# Reading mutations in a nanobody against a PadR family regulator

The target is a PadR family transcriptional regulator from Flavobacterium.

Target sequence, possibly a single domain: MKPEEIISWIFLALGISSKNEAVGYERISQIADGINHAIPTHKEIQFSINWLISKNLVSKNDKKYSLSENGKILFSKSEIKSQILLSLWKELEHEIKLLNSDIA

Starting nanobody, numbered sequentially along the chain: QVQLVESGGGLVQAGGTLKLSCAASGSISYISIHAWYRQAPGKQRELVASINLIGKPYYADSVKGRFTISKDNAENTLYLRMNSLKPEDTAVYYCKASVFSGGGLREYWGQGTQVTVSS

Predicted complex (target, then binder):
Amino acid sequence: MKPEEIISWIFLALGISSKNEAVGYERISQIADGINHAIPTHKEIQFSINWLISKNLVSKNDKKYSLSENGKILFSKSEIKSQILLSLWKELEHEIKLLNSDIA
Amino acid sequence: QVQLVESGGGLVQAGGTLKLSCAASGSISYISIHAWYRQAPGKQRELVASINLIGKPYYADSVKGRFTISKDNAENTLYLRMNSLKPEDTAVYYCKASVFSGGGLREYWGQGTQVTVSS
Repeated sequence: MKPEEIISWIFLALGISSKNEAVGYERISQIADGINHAIPTHKEIQFSINWLISKNLVSKNDKKYSLSENGKILFSKSEIKSQILLSLWKELEHEIKLLNSDIA
Repeated sequence: QVQLVESGGGLVQAGGTLKLSCAASGSISYISIHAWYRQAPGKQRELVASINLIGKPYYADSVKGRFTISKDNAENTLYLRMNSLKPEDTAVYYCKASVFSGGGLREYWGQGTQVTVSS
């Protein structure tokens, strides 16, 4: 998978799993595996979370993670367009690609 | 809750073809119907094929090249096209889905559909 696809996969997993409380890597990994039936590597999760924090989409508190206010806005905007799981993942990937190209 | 309904099973001659379908009842958000399993008499339930959300398939060695798994994400429907069927493929076939709610994951099985391949 390309980096933006991995980041959006982890963001989707975090958005689903952290709805009520911040969650750690194990929970993110469990939900990501449930989404795509592949266990993300520790490196994939860490890389994705670090990128998402750098874009102010994810917040960290004491080794636990949740969506920031900007992350919640992005996630909700994508949810309004579709609640079919693949469509939501691809919408988040599109938004992440736009943010990545804006850096350049 | 979630109900998964398999269809398309039946009796077929060796060398024949069947197409199985599995659909979730109702309008269900955050669902992945992703795998076919089978259980023959006297055997443990075994994975036949799975497909990840982005469409990458995996097949058990015993069915590789003969079976094709596919899905329609818009209709939340999973398919298994079974070609070149053998008597050894005789089993009850089950679909499996994952549903995401309340920050967690729950797995569901279909009721099963009988496939019988005569020689």

All structures and binding outcomes here are computed predictions, not laboratory measurements.

## Step 1: I54K

What happens when lysine replaces the binder's Ile54, in CDR2?

Result: I54K is expected to hurt. Ile54 packs against the target's Trp89 and hydrogen-bonds to Asn36 through its backbone. Lysine keeps Trp89, reaches Leu86 and forms salt bridges with Glu5 and Glu93, but binder residues 53 and 54 lose their backbone bonds to Asn36, and Asn52 stops packing on it. Exposed charge pairs apparently cannot repay that loss, so the starting sequence remains the working design.

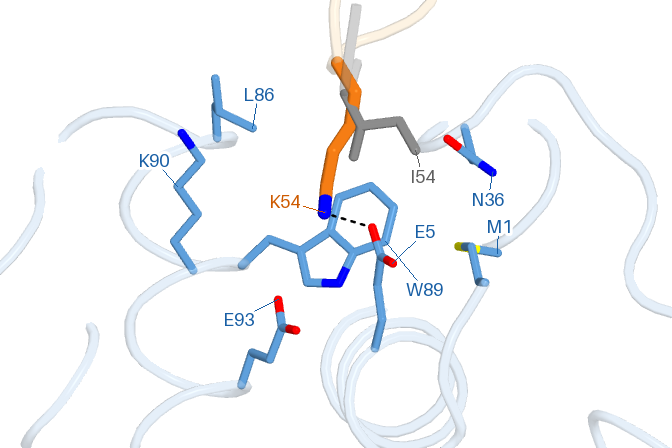
I54K near the target's Glu5, Asn36, Trp89 and Glu93, with the old side chain gray, the new one orange and target residues blue. These views use one predicted model apiece and draw its polar contacts as dashes; only those that persist from model to model count as bonds in the text.

## Step 2: S98R

How does arginine fare in place of the binder's Ser98, in CDR3?

Result: Little change is expected, and the mutation is not kept. Serine only grazes the target's Gly34 and His37. Arginine packs against both and hydrogen-bonds to His37 and the backbone of Asp33 and Gly34. The cost of immobilizing and dehydrating a long, charged side chain may cancel these gains.

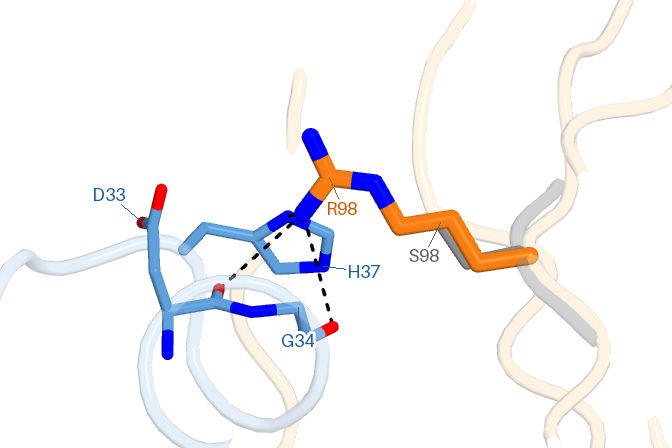
S98R beside the target's Asp33, Gly34 and His37.

## Step 3: I51Y

What does tyrosine do at the binder's Ile51, in CDR2?

Result: It is expected to hurt and is discarded. Isoleucine brushes the target's His37, while tyrosine makes no consistent target contact. So faint a contact explains little. This position usually points into a nanobody's core, where a larger ring could disturb the support for CDR2.

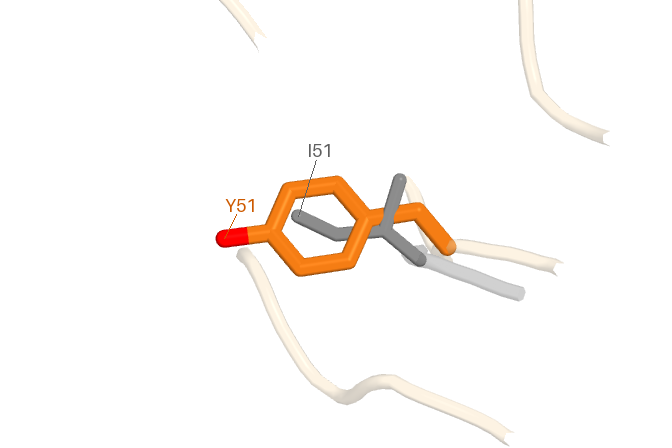
I51Y, with no target residue near enough to draw.

## Step 4: I51D

How does aspartate compare with the same Ile51?

Result: I51D is expected to hurt greatly and is dropped. The original barely reaches the target's His37, yet the variant has no reliably predicted binding pose. A charge is costly to bury, so both substitutions fit the inference that Ile51 serves as a snug hydrophobic support within the binder.

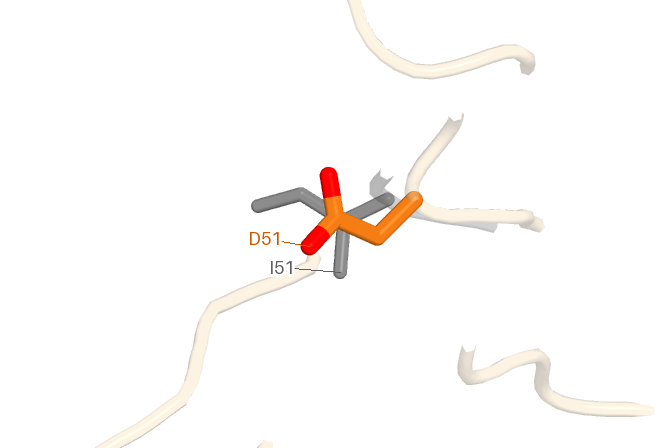
I51D laid onto the earlier design's pose, with no target residue close enough to show.

## Step 5: L53P

What follows from putting proline at the binder's Leu53, in CDR2?

Result: This mutation is expected to hurt severely, so leucine stays. Leu53 nestles among the target's Ile35, Asn36, Leu85, Leu86 and Trp89, and its backbone hydrogen-bonds to Asn36. With proline, the model cannot place the binder confidently. Proline is shorter, restricts the backbone and lacks an amide hydrogen, so it could spoil both packing and bonding.

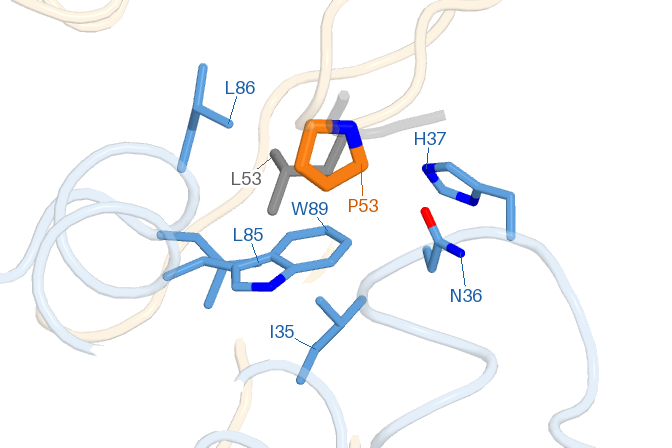
L53P among the target's Ile35, Asn36, Leu85, Leu86 and Trp89.

## Step 6: G103A

What is the effect of adding a methyl group to the binder's Gly103, in CDR3?

Result: G103A is expected to hurt and is set aside. The glycine backbone hydrogen-bonds to the target's Arg27, whereas alanine has no lasting contact. Glycine allows backbone angles that other residues resist, and the loop may need them here.

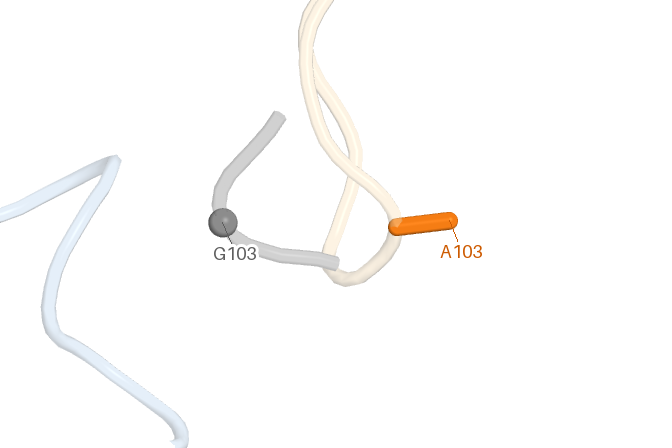
G103A, with the old binder laid onto the new pose and no target residue within drawing range.

## Step 7: S98W

How does the design respond to tryptophan at the binder's Ser98?

Result: Tryptophan is expected to hurt, and serine remains. The ring turns a light touch on the target's Gly34 and His37 into real packing, but the binder's Leu53 and Ile54 lose their backbone bonds to the target's Asn36. Unlike flexible arginine, the rigid ring may nudge CDR2 out of position.

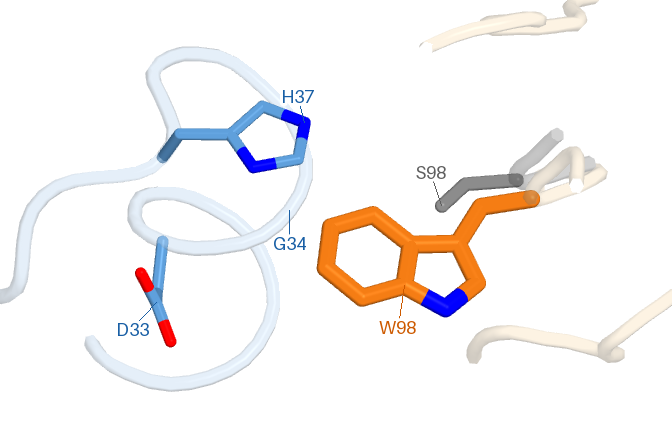
S98W next to the target's Asp33, Gly34 and His37.

## Step 8: G102A

What about alanine at the binder's Gly102, in CDR3?

Result: The mutation is expected to hurt and is not adopted. Glycine just grazes the target's Asn20, while alanine makes a backbone hydrogen bond to Arg27. Meanwhile, the target's Asn36 loses its packing with the binder's Asn52 and its bonds to the Leu53 and Ile54 backbone. A reshaped CDR3 may shift the binder at CDR2's expense.

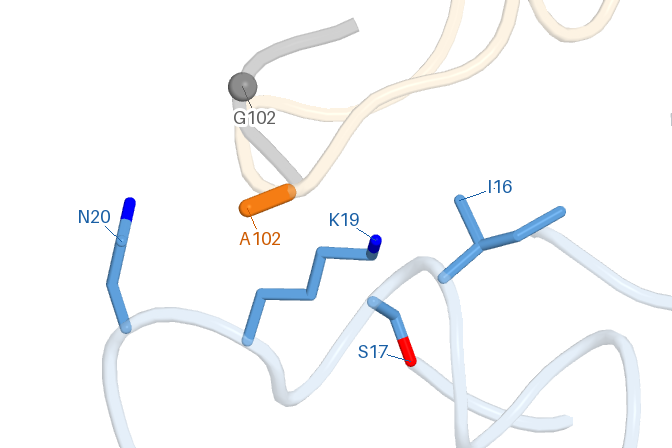
G102A near the target's Ile16, Ser17, Lys19 and Asn20.

## Step 9: Y30N

What happens if the binder's Tyr30, in CDR1, becomes asparagine?

Result: Y30N is expected to hurt badly, so it is dropped. Tyrosine hydrogen-bonds to the target's Glu79 and packs against Glu79 and Leu88. The variant yields no dependable pose. Asparagine can also form hydrogen bonds, but probably lacks the reach and nonpolar surface this spot requires.

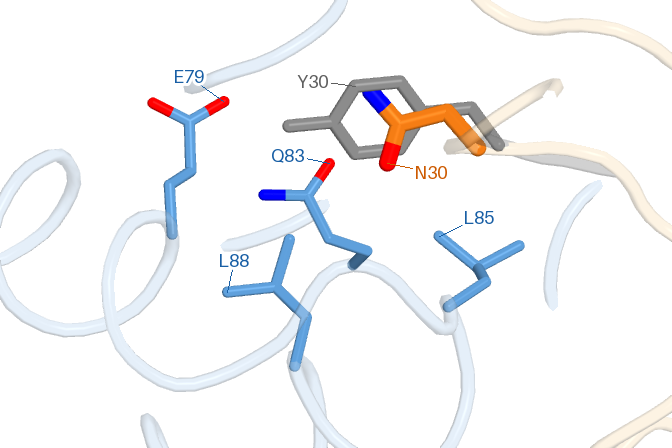
Y30N facing the target's Glu79, Gln83, Leu85 and Leu88.

## Step 10: F100A

What comes of trimming the binder's Phe100, in CDR3, to alanine?

Result: It is expected to make little difference, and phenylalanine is retained. The ring packs on the target's Ile16, Ile31, Gly34, Ile35 and Leu85, while alanine keeps only Ile16 and Ile31. The backbone bond to the target's Arg27 passes from the binder's Gly103 to Gly102. The loop may adjust to compensate, but the contacts do not fully explain this tolerance.

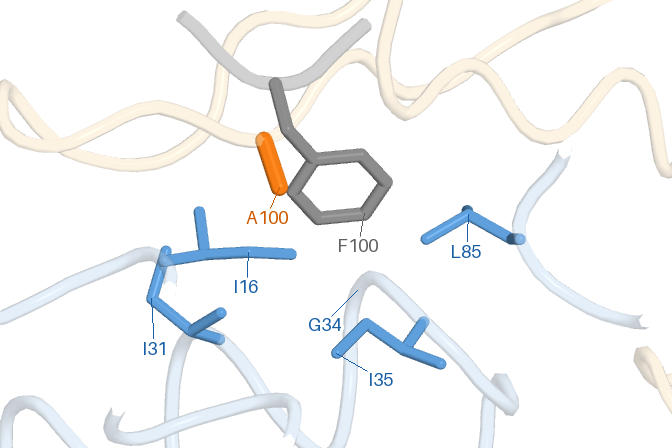
F100A against the target's Ile16, Ile31, Gly34, Ile35 and Leu85.

## Step 11: L53F

How does phenylalanine fare at the binder's Leu53?

Result: L53F is expected to hurt greatly and is discarded. Leucine fits against the target's Ile35, Asn36, Leu85, Leu86 and Trp89, but with phenylalanine no convincing pose emerges. Both side chains are hydrophobic, which suggests that the pocket selects for size and shape too.

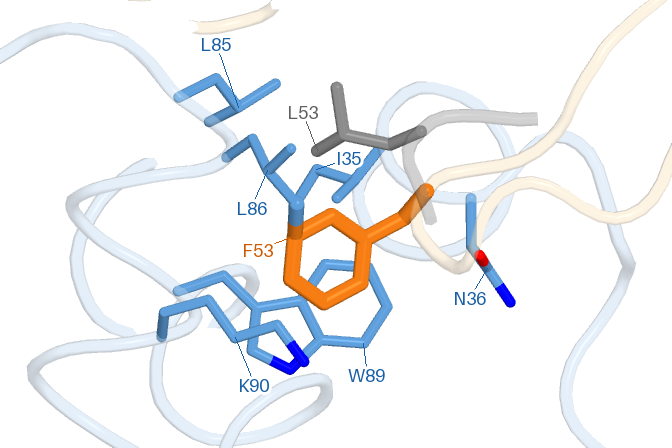
L53F amid the target's Ile35, Asn36, Leu85, Leu86 and Trp89.

## Step 12: Y58R

What does arginine do in place of the binder's Tyr58, in CDR2?

Result: Y58R is expected to help, and it joins the working design. Neither tyrosine nor arginine touches the target consistently, so direct contacts do not explain the gain. An effect on the loop's shape or the binder's surface charge is possible, but unproven.

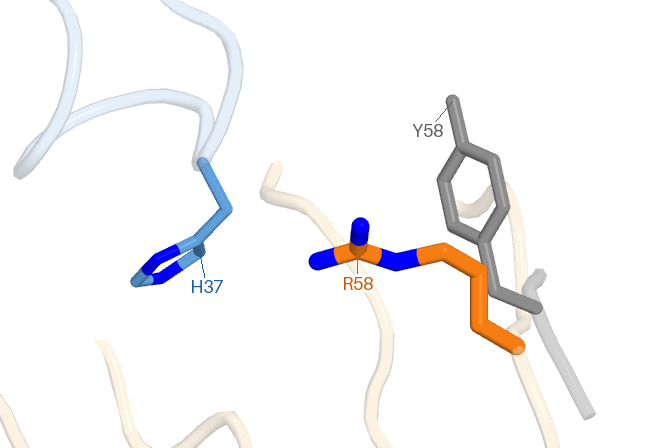
Y58R with the target's His37.

## Step 13: L53I

What happens when the binder's Leu53 becomes its isomer, isoleucine?

Result: Compared with the working design, now carrying Y58R, it is expected to hurt and is not kept. Isoleucine packs on the same target residues, but its backbone bond to Asn36 is gone. The binder's Asn52 and Ile54 also lose hold of Asn36, and Ile54 leaves the target's Trp89. Branching next to the backbone probably changes how the loop sits.

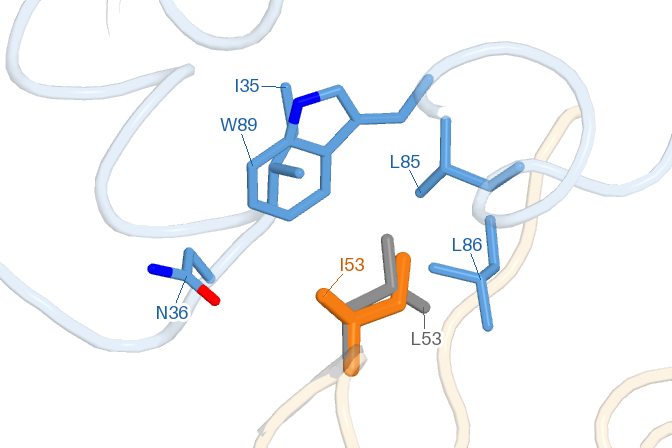
L53I surrounded by the target's Ile35, Asn36, Leu85, Leu86 and Trp89.

## Step 14: I31F

What is the effect of phenylalanine at the binder's Ile31, in CDR1?

Result: This change is expected to hurt severely, so isoleucine stays. Either side chain merely skims the target's Leu85, leaving the drop unexplained by contacts. The larger ring might crowd the binder's own loops.

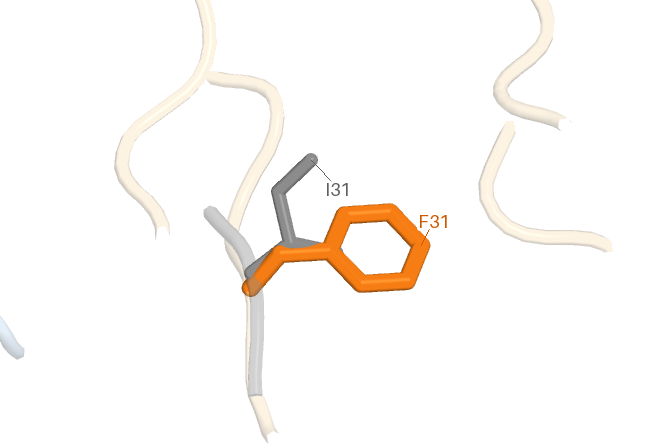
I31F in the binder, with no target residue near enough to appear.

## Step 15: S98D

How does aspartate do at the binder's Ser98?

Result: S98D is expected to be roughly neutral, and the working design is unchanged. Like serine, aspartate only brushes the target's Gly34 and His37. This position seems to accept either charge, although it handles tryptophan's rigid bulk poorly.

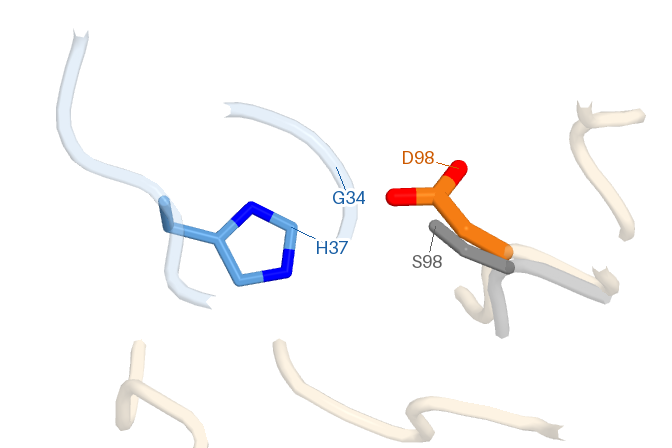
S98D alongside the target's Gly34 and His37.

## Step 16: G103Y

What follows when tyrosine replaces the binder's Gly103?

Result: Tyrosine is expected to hurt and is left out. The backbone bond to the target's Arg27 gives way to glancing contact with Asn20 and Arg27. The binder's Ser29, Tyr30 and Asn52 pick up interactions with the target's Gln83, Ile16 and Asn36, respectively. However, the binder's Leu53 stops packing on Asn36, and both it and Ile54 lose their backbone bonds there. As with alanine, losing glycine's flexibility is a plausible cause.

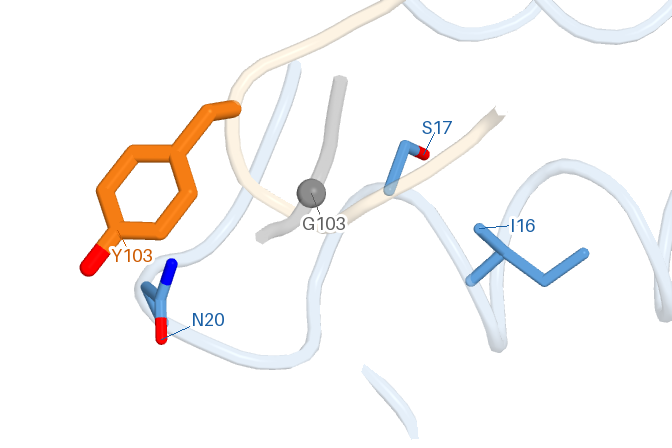
G103Y near the target's Ile16, Ser17 and Asn20.

## Step 17: S32I

How does isoleucine fare at the binder's Ser32, in CDR1?

Result: S32I is expected to hurt badly and is dropped. Serine lightly touches the target's Ile35, His37 and Leu85, and the variant cannot be placed with confidence. Light contact need not mean spare room: a branched side chain may simply not fit.

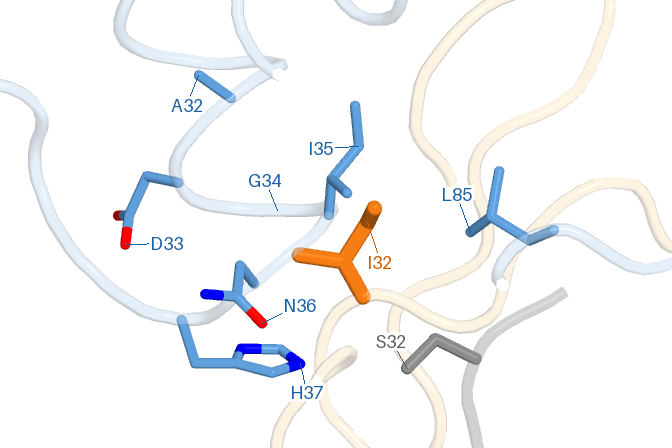
S32I laid onto the earlier design's pose, near the target's Ile35, His37 and Leu85.

## Step 18: S29R

What happens when the binder's Ser29, in CDR1, becomes arginine?

Result: The mutation is expected to help and enters the working design alongside Y58R. Ser29 hydrogen-bonds to the target's Gln83 in the starting model, but has no steady contact once Y58R is present. Arginine forms a salt bridge with the target's Glu79, hydrogen-bonds to the backbone of Glu79 and Ser82, and packs on Glu79, Gln83 and Ile84. Its own backbone bonds to that of Leu85, while the binder's Tyr30 trades packing on the target's Gln83 for Ile16. A long, positive hydrogen-bond donor seems well matched to this acidic side chain and the nearby carbonyls.

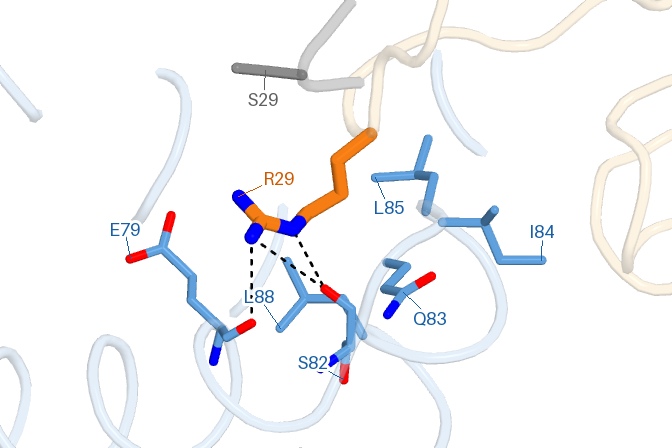
S29R against the target's Glu79, Ser82, Gln83, Ile84 and Leu85.

## Step 19: L53V

What does valine do at the binder's Leu53?

Result: L53V is expected to hurt greatly, so leucine stays. Valine still packs on the target's Ile35, Leu85, Leu86 and Trp89, but exchanges the Asn36 contacts for a backbone bond with Ile35. The binder's Asn52 gains hydrogen bonds to Asn36, and its Tyr30 packs on the target's Glu79. Yet the binder's Arg29 loses its salt bridge and packing with Glu79 and its bond to Ser82. The shorter side chain probably reseats the binder, and all the substitutions here suggest a pocket that favors leucine's shape.

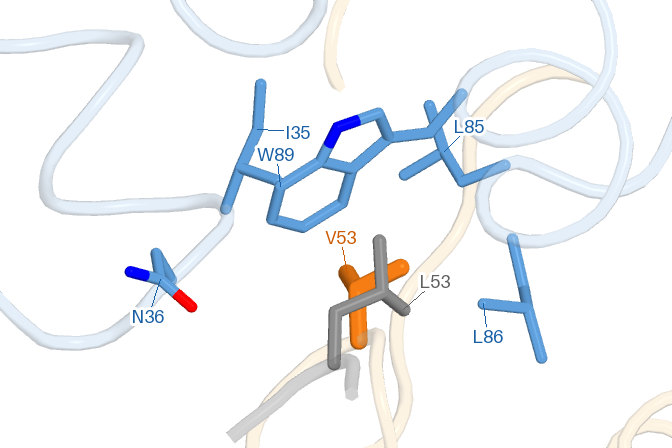
L53V among the target's Ile35, Asn36, Leu85, Leu86 and Trp89.

## The final design

The best design carries S29R and Y58R. It is predicted to bind far better than the start, with a confidently modelled interface.

Final sequence: QVQLVESGGGLVQAGGTLKLSCAASGSIRYISIHAWYRQAPGKQRELVASINLIGKPRYADSVKGRFTISKDNAENTLYLRMNSLKPEDTAVYYCKASVFSGGGLREYWGQGTQVTVSS

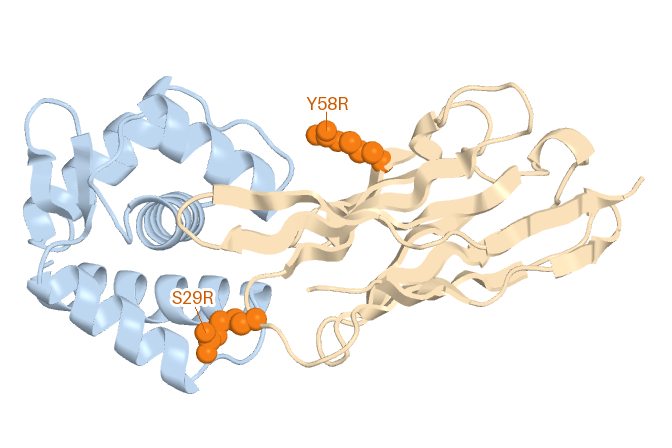
The whole final complex, with the target pale blue, the binder pale orange and the side chains changed by S29R and Y58R as orange spheres.

## What this target wants from a binder

The predictions favor leucine at binder position 53, filling the pocket lined by the target's Ile35, Leu85, Leu86 and Trp89. They also favor keeping Ile54, with the backbone of both residues bonded to the target's Asn36. Several mutations that add contacts while losing those bonds are expected to hurt.

In CDR1, the preferred residues are arginine at 29, pairing with the target's Glu79 and nearby backbone, and tyrosine at 30, bonding to Glu79 and packing on Ile16, Leu85 and Leu88. In CDR3, glycines are favored at 102 and 103, by the target's Arg27. The binder's Phe100 covers a hydrophobic patch, though alanine does about as well, and position 98 accepts serine, arginine or aspartate. Arginine is favored at 58 for reasons the contacts leave open.

The predictions argue against reshaping the binder's Leu53, shrinking Tyr30 or adding rigid bulk at 98. They also favor leaving the binder's Ile31, Ser32 and Ile51 alone: these scarcely touch the target, yet every substitution tried there is expected to hurt.